# Computational notebook: a nanobody on an alanine-lined helix of a bacterial GTPase

This site poses a problem of scale and charge. Much of the target surface is a helix lined with alanines, too shallow to give a large side chain an obvious pocket. At its end, a positive and a negative charge lie close together, beside a proline. A binder has to lie close to the small residues, cover the greasy patches and put the right charge in the right place.

The target is a GTPase from *Herminiimonas* sp.; the sequence used may be a single domain. The binder is a nanobody. Every structure and every verdict here comes from computation, and nothing has been measured at the bench.

Target sequence: MTACTLVAGGSGTQRQAAIAARIDPQVGTAVILEGLHDAGSPLASAIATPLLQVTTIAVGCPCCGDGLVMRVTLDRVLRRQPATLYVSLADATHVPHFQQYLRAPPYAALVSLCPVVDCDA

Starting nanobody: EVQLVESGGGVVQPGGSLRLSCVASRIDVSRSGFAWYRQTPGNQRDWLATISRILLKFYADSVKGRFTVSRDNAKNTVYLQMNSLRPEDTALYYCRDEIEEYWGQGTLVTVSS

Modelled complex:
């Protein structure tokens, strides 16, 4: 089972800093970053390793199938069975629905939800 | 409960160096991950550097090669060594415990010719 942590609130850079502070290179770690990253973002300069994979996806139009890119990316990432997954959500109001989504099949059998990291200051 | 106190800010000429300290109380810095941010008036806080619990270090492109983050467990302190300072580095500098989610109060750095 993959330990999944949702990261929300604050700026995209703050969410990446929270993820960077938690990364352990001794375990397989995947990160999904929703939204445009700014120059100087913590994970933009991370050196890719066999144990750390970072995927950035654009935030889609909420009215035009806003979950599809995230879902496809999540499925691809989880197929690799990482020990740990961080998902940076561009919109904090999506956290409750995304948690419900991950608690349903097929993800209920694939992920174990950790406490949400809230970067709002 | 948790308190982070930054110090070491001041006025320095371009090209100079400063070492910022972030002293923690009621937490053990060795069990947490920390980041440094800076803020100029009218702007959001910019991330600069992170040191993870296991001493991995990450840097913003704007400071890579000039700034170094470190941790001294014996003094319960996180540091930001700032070299080759430029006028655009003038800002209020904050440390943050990224895992326990606490901010310091900030220390002012002014780089002026």
């Amino acid at each position: 089972m993959t330990a999944c942590t949702l990261v929300a609130g604050g700026s995209g850079t703050q969410r990446q800093a929270a993820i960077a502070a938690r990364i352990d290179p001794q375990v397989g770690t995947a990160v999904i970053l929703e939204g445009l990253h700014d120059a100087g973002s913590p994970l933009a300069s991370a050196i890719a390793t066999p144990l750390l994979q970072v995927t950035t996806i654009a935030v889609g139009c909420p009215c035009c199938g806003d979950g599809l890119v995230m879902r496809v990316t999540l499925d691809r990432v989880l197929r690799r069975q990482p020990a740990t997954l961080y998902v940076s959500l561009a919109d904090a109001t999506h956290v409750p629905h995304f948690q419900q989504y991950l608690r349903a099949p097929p993800y209920a059998a694939l992920v174990s939800l950790c406490p949400v990291v809230d970067c709002d200051a | 409960e948790v308190q982070l106190v930054e110090s070491g800010g001041g006025v320095v000429q371009p090209g100079g160096s400063l070492r910022l300290s972030c002293v923690a109380s009621r937490i053990d810095v060795s069990r947490s991950g920390f980041a440094w941010y800076r803020q100029t008036p009218g702007n959001q806080r910019d991330w600069l550097a992170t040191i993870s619990r296991i001493l991995l270090k990450f840097y913003a492109d704007s400071v890579k090669g000039r700034f170094t983050v470190s941790r001294d467990n014996a003094k319960n302190t996180v540091y930001l060594q700032m070299n080759s300072l430029r006028p655009e580095d003038t800002a209020l500098y904050y440390c943050r415990d990224e895992i326990e989610e606490y901010w310091g109060q900030g220390t002012l750095v002014t780089v002026s010719s």

Numbering runs sequentially along each chain, so it differs from standard antibody schemes.

## The starting contacts

In the starting model, the binder's CDR2 does much of the work. T50 lies against the target's A20 and A21, S52 against A21, and F58 against A20, while I54 and L56 both reach P25. From the framework, W47 covers T13, A17, S41 and P42, and Y37 meets Q14. In CDR3, E98 sits over A17, A18 and A21 and its backbone hydrogen-bonds to R22, which I99 also touches. This design is the first baseline.

## The CDR2 turn and the alanine helix

Round 1 makes one replacement in CDR2, L55G. It is strongly favored by the calculation, and G55 enters the baseline. L55 has no steady contact with the target, and neither does the glycine. What appears instead is a backbone-to-backbone hydrogen bond between the neighboring binder residue R53 and the target's A21. Removing a bulky, greasy side chain that has no partner may help the loop settle, but the contacts explain only part of so large a gain.

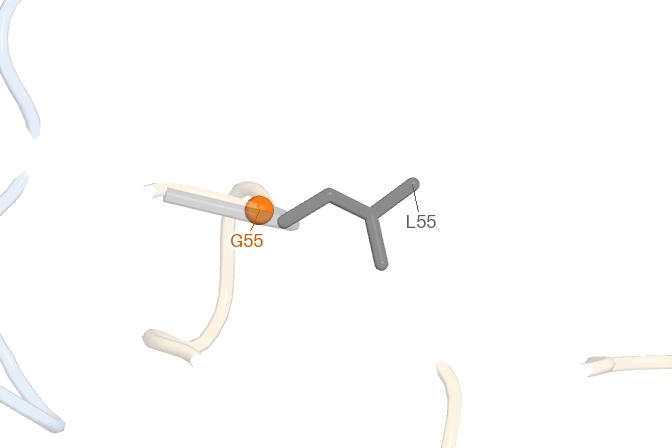
Close-up of L55G, with the old side chain in gray and the new residue in orange; no target residue is close enough to be drawn. Only one of the repeated predictions is pictured each time, with dashes for its possible hydrogen bonds; the text follows the consensus of the predictions, so the two can differ.

Round 2 pairs two CDR2 replacements, S52G/L56I. The modelled interface improves by a large margin, and both changes are carried forward. S52 rested on A21; G52 only grazes A20 and A21. L56 lay against P25, whereas I56 meets L43 and A46. The whole pose shifts: G33 in CDR1 gains a backbone-to-backbone hydrogen bond with A21, T50 moves from A20 and A21 to A17, and W47 gives up P42 for Q14. A smaller residue at 52 probably allows a closer approach to the alanines, though the round cannot separate its effect from that of I56.

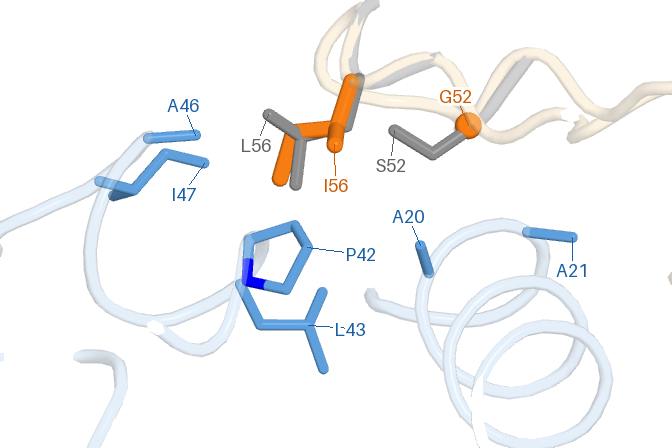
Close-up of S52G/L56I, with the old binder laid onto the new pose and target residues A20, A21, P42, L43, A46 and I47 drawn.

## CDR1 and CDR3 around R22

Round 3 joins a CDR1 replacement to one in CDR3, S32F/E98M. The pair is disfavored by the calculation, and the baseline stands. S32 has only a light touch on A21, and F32 finds no steady contact at all. M98 keeps its predecessor's place against A21 and the backbone hydrogen bond to R22. The binder's R53 even gains contact with A21, R22 and I23. What M98 lacks is the negative charge of E98 near the positive R22, a likely part of the cost, although F32 may contribute too.

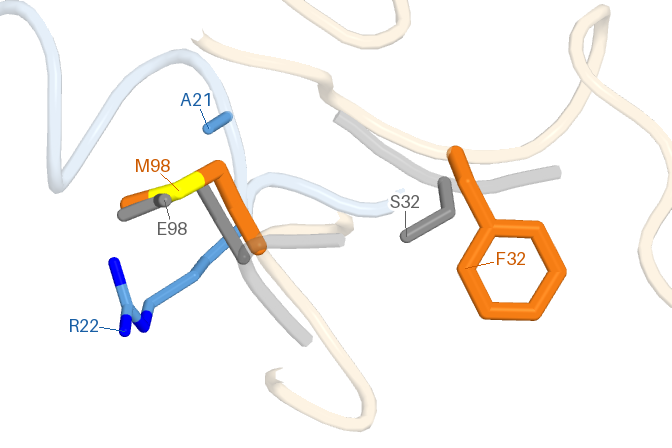
Close-up of S32F/E98M, with target residues A21 and R22 drawn.

Round 4 changes CDR1 and CDR2 together, G33P/R53E. This variant is much less likely to bind, by the model. In the baseline, G33 holds its backbone hydrogen bond to A21, and R53 forms a salt bridge with D24. The variant has no reliably placed complex, so its new contacts cannot be read. E53 would set a negative charge where R53 met the negative D24, which plausibly hurts; the share due to P33 is unknown. Neither replacement is kept.

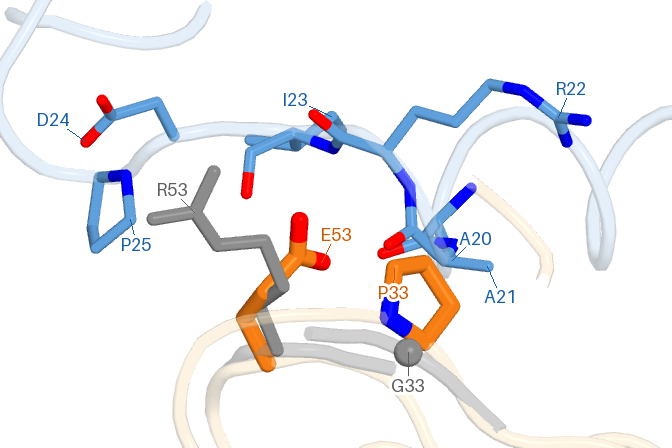
Close-up of G33P/R53E, with the variant laid onto the earlier design's pose and target residues A20, A21, R22, I23, D24 and P25 drawn.

Round 5 tests a single CDR3 replacement, E98W. It is predicted to destabilize the complex severely, and E98 stays. The tryptophan actually touches more of the helix, reaching A18 as well as A21, and the backbone hydrogen bond to R22 survives. As with M98, the negative charge beside R22 is gone, and that loss may outweigh the extra contact.

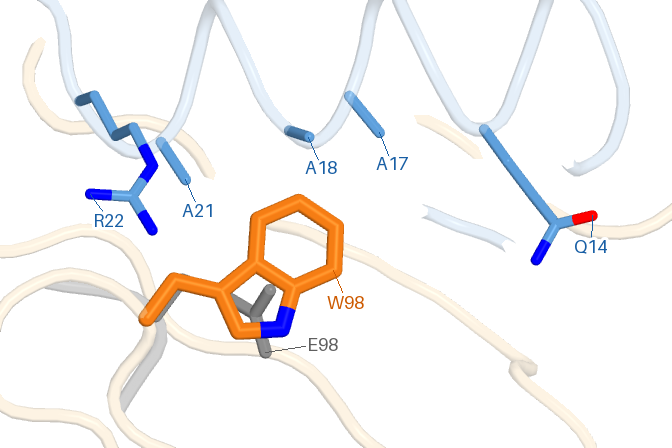
Close-up of E98W, with target residues Q14, A17, A18, A21 and R22 drawn.

## The far end of CDR2 over the helix and P42

Round 6 replaces two CDR2 residues, I56Y/F58Q. The modelled interface deteriorates sharply, so the baseline is unchanged. Y56 retains L43 and A46 and adds A20 and I47. The contraction is at position 58: F58 spreads over T13, Q16, A17, A20, P42 and L43, while Q58 reaches only T13 and A17. A polar amide is probably a poor substitute for a greasy ring on this largely nonpolar patch, but Y56 changes in the same round and cannot be cleared.

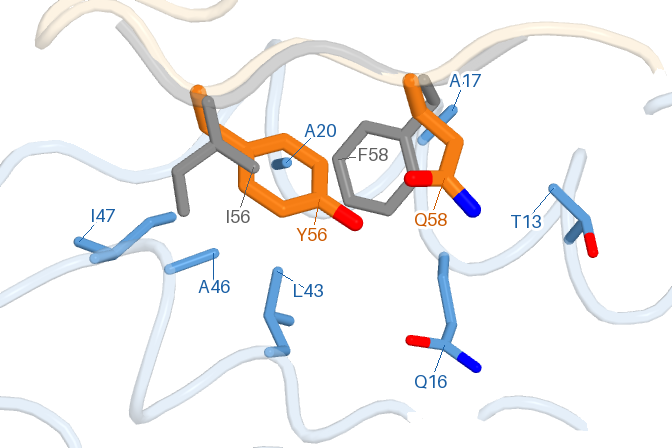
Close-up of I56Y/F58Q, with target residues T13, Q16, A17, A20, L43, A46 and I47 drawn.

Round 7 returns to CDR1 and the CDR2 turn with G33R/R53N. Binding is predicted to diminish greatly, and both replacements are dropped. The binder settles in a different pose. R33 now pairs with the target's D75 and hydrogen-bonds to Y101 and Y107, but it also sits near R71, another positive charge. N53 lies against L68, and the baseline's salt bridge to D24 is lost. A large charged side chain in place of G33 may not fit the original arrangement, though N53 is also involved.

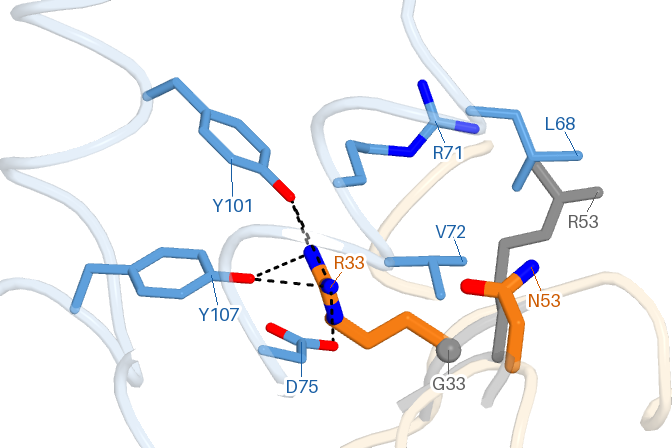
Close-up of G33R/R53N, with the old binder laid onto the new pose and target residues L68, R71, V72, D75, Y101 and Y107 drawn.

Round 8 puts two charged residues into CDR2, T50R/F58E. The calculation disfavors the pair heavily, and the baseline is retained. T50 rests against A17, and F58 covers its broad patch of helix and loop. No trustworthy placement emerges for the variant, so the contacts do not show how it fails. Charged groups facing alanines and other nonpolar surface are a reasonable suspicion, shared between the two positions.

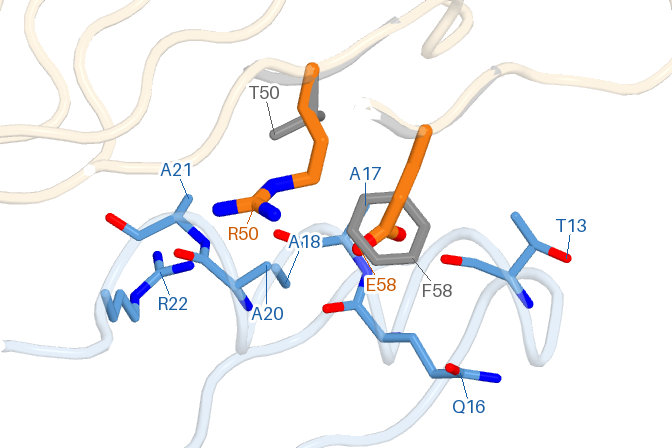
Close-up of T50R/F58E, with the variant laid onto the earlier design's pose and target residues T13, Q16, A17, A18, A20, A21 and R22 drawn.

Round 9 combines CDR1 and CDR2 replacements in G33D/F58L. The complex is far less likely to bind, by the model, and neither residue is adopted. Again the variant's pose is too uncertain to interpret. L58 keeps the greasy character of F58, so loss of polarity match is not an obvious fault there. D33 adds a charge where the baseline has only a glycine, but the contacts cannot assign the blame.

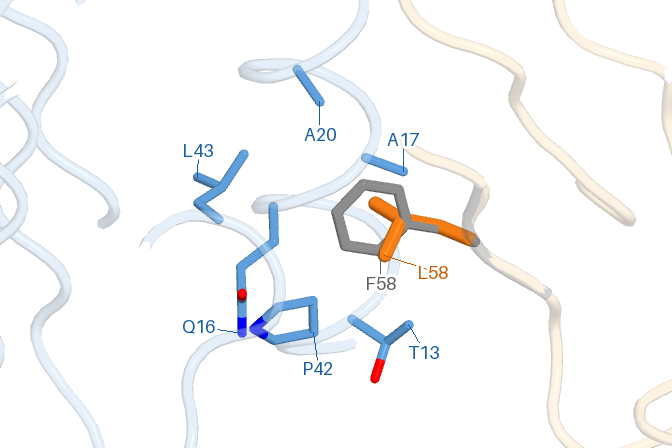
Close-up of F58L from the G33D/F58L variant, laid onto the earlier design's pose, with target residues T13, Q16, A17, A20, P42 and L43 drawn.

## The CDR2 turn facing D24 and P25

Round 10 introduces two leucines in CDR2, R53L/I56L. The calculation sees essentially no change, and the baseline is kept. L53 gives up the salt bridge to D24 and rests on P25 instead. L56 keeps L43 and exchanges A46 for P42. Greasy contact may roughly repay the lost charge pairing, although the two replacements could also be offsetting each other.

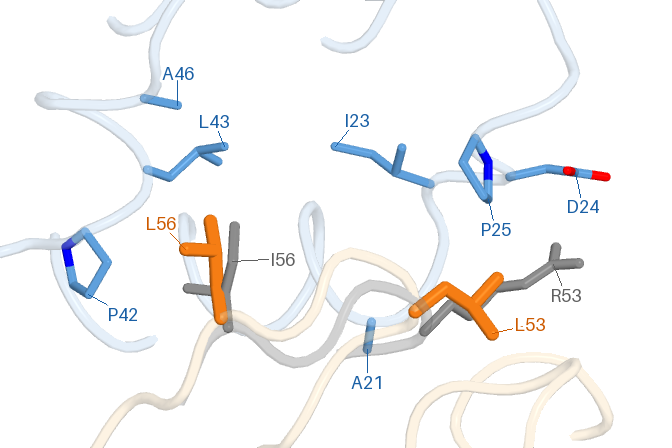
Close-up of R53L/I56L, with target residues A21, I23, D24, P25, P42, L43 and A46 drawn.

Round 11 alters two more CDR2 residues, R53D/Y59G. It is predicted to destabilize the complex strongly, and the baseline holds. R53 pairs with D24, while Y59 makes only slight contact with T13. The variant cannot be placed with confidence. D53 reverses the charge opposite D24, so repulsion is a plausible cause, but the part played by G59 stays open.

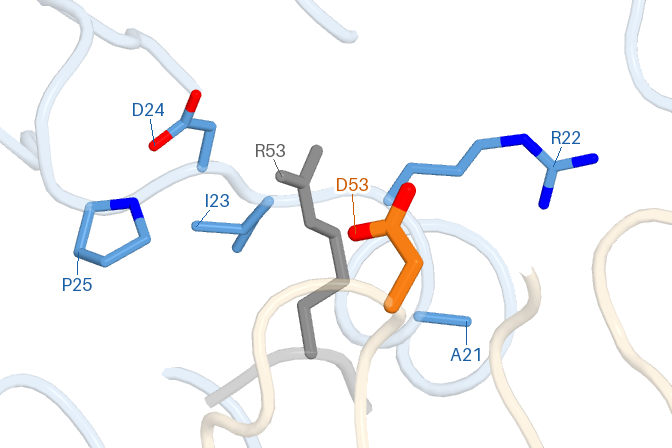
Close-up of R53D from the R53D/Y59G variant, with target residues A21, R22, I23, D24 and P25 drawn.

Round 12 keeps the leucine idea at 53 and changes its partner, giving R53L/I56R. Binding is predicted to diminish, and the variant is set aside. L53 now lies against R22 and I23. R56 hydrogen-bonds through its side chain to the backbone of A46 but no longer covers L43. Since R53L/I56L is level with the baseline, the comparison points to arginine at 56, whose charge probably suits this greasy spot less well than leucine does.

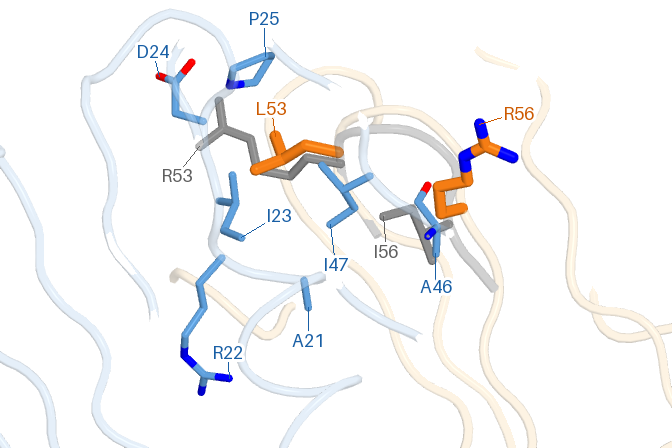
Close-up of R53L/I56R, with target residues A21, R22, I23, D24, P25, A46 and I47 drawn.

Round 13 tries R53P/I56L, again in CDR2. The prediction stays about level, and the baseline remains in place. P53 rests on A21, and L56 meets P42 and L43. The salt bridge from R53 disappears, but the binder's R31 in CDR1 forms one with D24 instead. That substitute positive charge may explain why so little is lost.

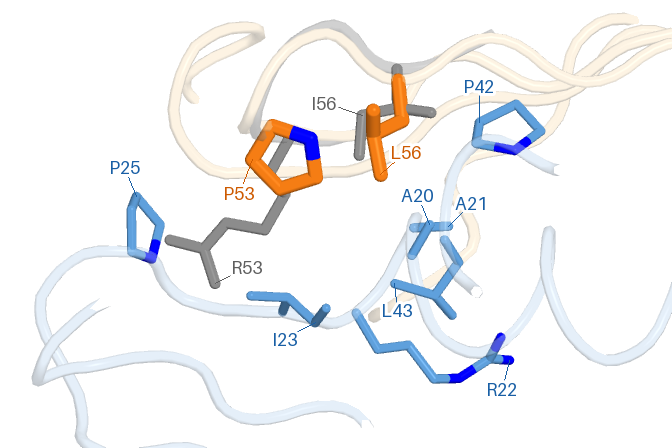
Close-up of R53P/I56L, with target residues A20, A21, R22, I23, P25, P42 and L43 drawn.

Round 14 pairs a CDR2 replacement with one in CDR3, R53I/I99V. The model finds no meaningful difference, so neither enters the baseline. I53 trades the D24 salt bridge for contact with R22, I23 and P25. V99, slightly smaller than I99, still lies against R22. Here too, greasy contact at 53 may compensate for the missing charge.

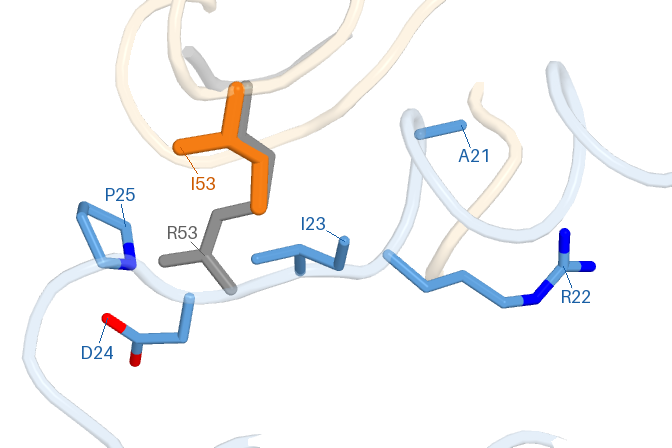
Close-up of R53I from the R53I/I99V variant, with target residues A21, R22, I23, D24 and P25 drawn.

## The helix face from T13 to A21

Round 15 joins CDR2 and CDR3 replacements in F58Y/E98W. The pair is strongly disfavored by the calculation, and the baseline is untouched. Y58 keeps every contact of F58 and adds hydrogen bonds to Q16 and to the backbone of L43. W98 covers A18, A21 and R22 but removes the negative charge of E98. Because E98W alone is also heavily disfavored, it is the likelier burden; whether Y58 helps or harms stays hidden.

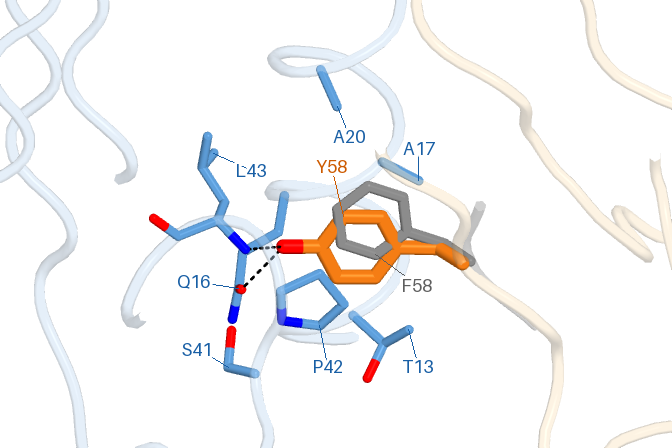
Close-up of F58Y from the F58Y/E98W variant, with target residues T13, Q16, A17, A20, S41, P42 and L43 drawn.

Round 16 makes two CDR2 replacements, G52A/F58I. The pair is predicted to stabilize the complex, a clear gain, and both residues join the baseline. A52 settles on A20, which G52 only grazed. I58 touches fewer residues than F58, keeping A17 and P42, while T50 gains A21. The small nonpolar side chain of A52 probably suits the alanine surface, but the round does not show how the gain divides between 52 and 58.

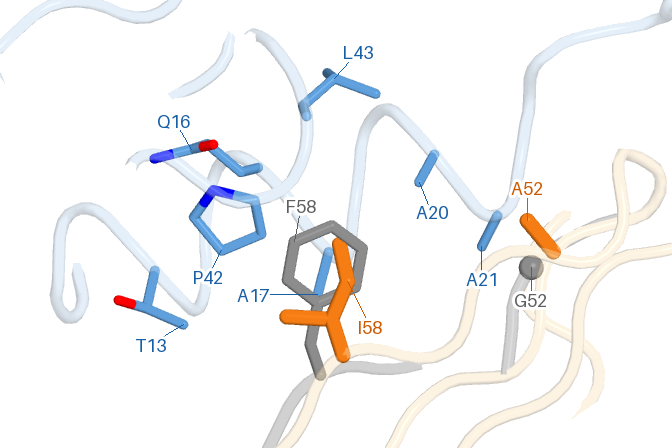
Close-up of G52A/F58I, with target residues T13, Q16, A17, A20, A21, P42 and L43 drawn.

Round 17 tests CDR1 and CDR2 together with G33F/I56L. The modelled interface deteriorates badly, and both replacements are rejected. G33 holds its backbone hydrogen bond to A21, and I56 rests on A20 and A46. The variant gives no dependable pose. I56L sat in two roughly neutral pairs on the earlier baseline, so the bulk of F33 is the stronger suspect, though not a proven one.

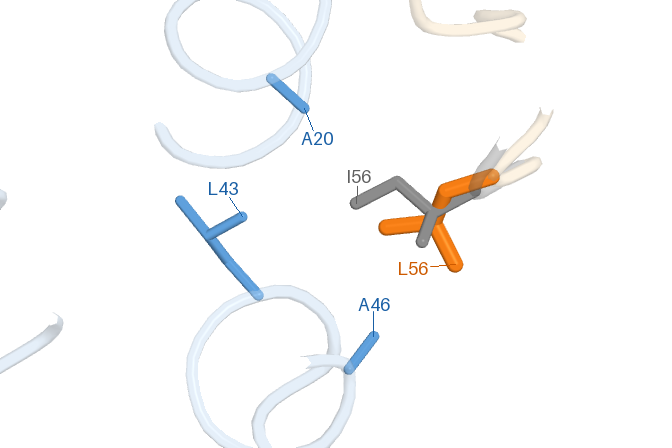
Close-up of I56L from the G33F/I56L variant, laid onto the earlier design's pose, with target residues A20, L43 and A46 drawn.

## The assembled interface

The baseline after the last round is the best design overall. It carries S52A, L55G, L56I and F58I relative to the start, and the calculation favors it by a large margin.

Best design: EVQLVESGGGVVQPGGSLRLSCVASRIDVSRSGFAWYRQTPGNQRDWLATIARIGIKIYADSVKGRFTVSRDNAKNTVYLQMNSLRPEDTALYYCRDEIEEYWGQGTLVTVSS

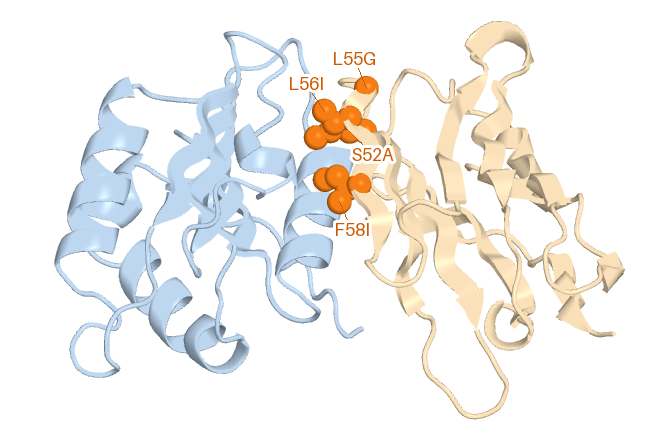
The whole final complex, with the target in pale blue, the binder in pale orange and the side chains that differ from the start as orange spheres.

## What this target wants from a binder

The predictions favor a CDR2 that lies close to the alanine helix. Position 52 wants something very small: glycine and then alanine both arrive in improved designs, each with a partner replacement. T50 fits against A17 and A21, and the one attempt to put arginine there, alongside F58E, fares very poorly. Framework W47 supplies broad cover over T13, Q14 and A17.

Position 58 appears to want a greasy side chain over A17 and P42. Isoleucine is present in the best design, while glutamine and glutamate appear only in strongly disfavored pairs. Leucine and tyrosine also sit in failing pairs, so greasiness alone is no guarantee. At 56, isoleucine is the safest choice and leucine can be tolerated; arginine looks worse than leucine when 53 is held the same.

Around the charges, E98 is the clearest requirement. In the final model it pairs with R22, as does E101, and I99 lies alongside. Tryptophan at 98 is heavily disfavored even alone, so extra contact does not replace the negative charge. R96, close to R22 with the same charge, is a possible weak point, but no round tests it directly.

R53 pairs with D24, yet leucine, isoleucine or proline can stand in at little predicted cost in some pairs. Acidic residues there are best avoided. G33, whose backbone bonds to A21, is best left alone: proline, arginine, aspartate and phenylalanine all come with large predicted losses, though always beside another replacement. Finally, position 55 shows that a side chain without a partner can be worth removing.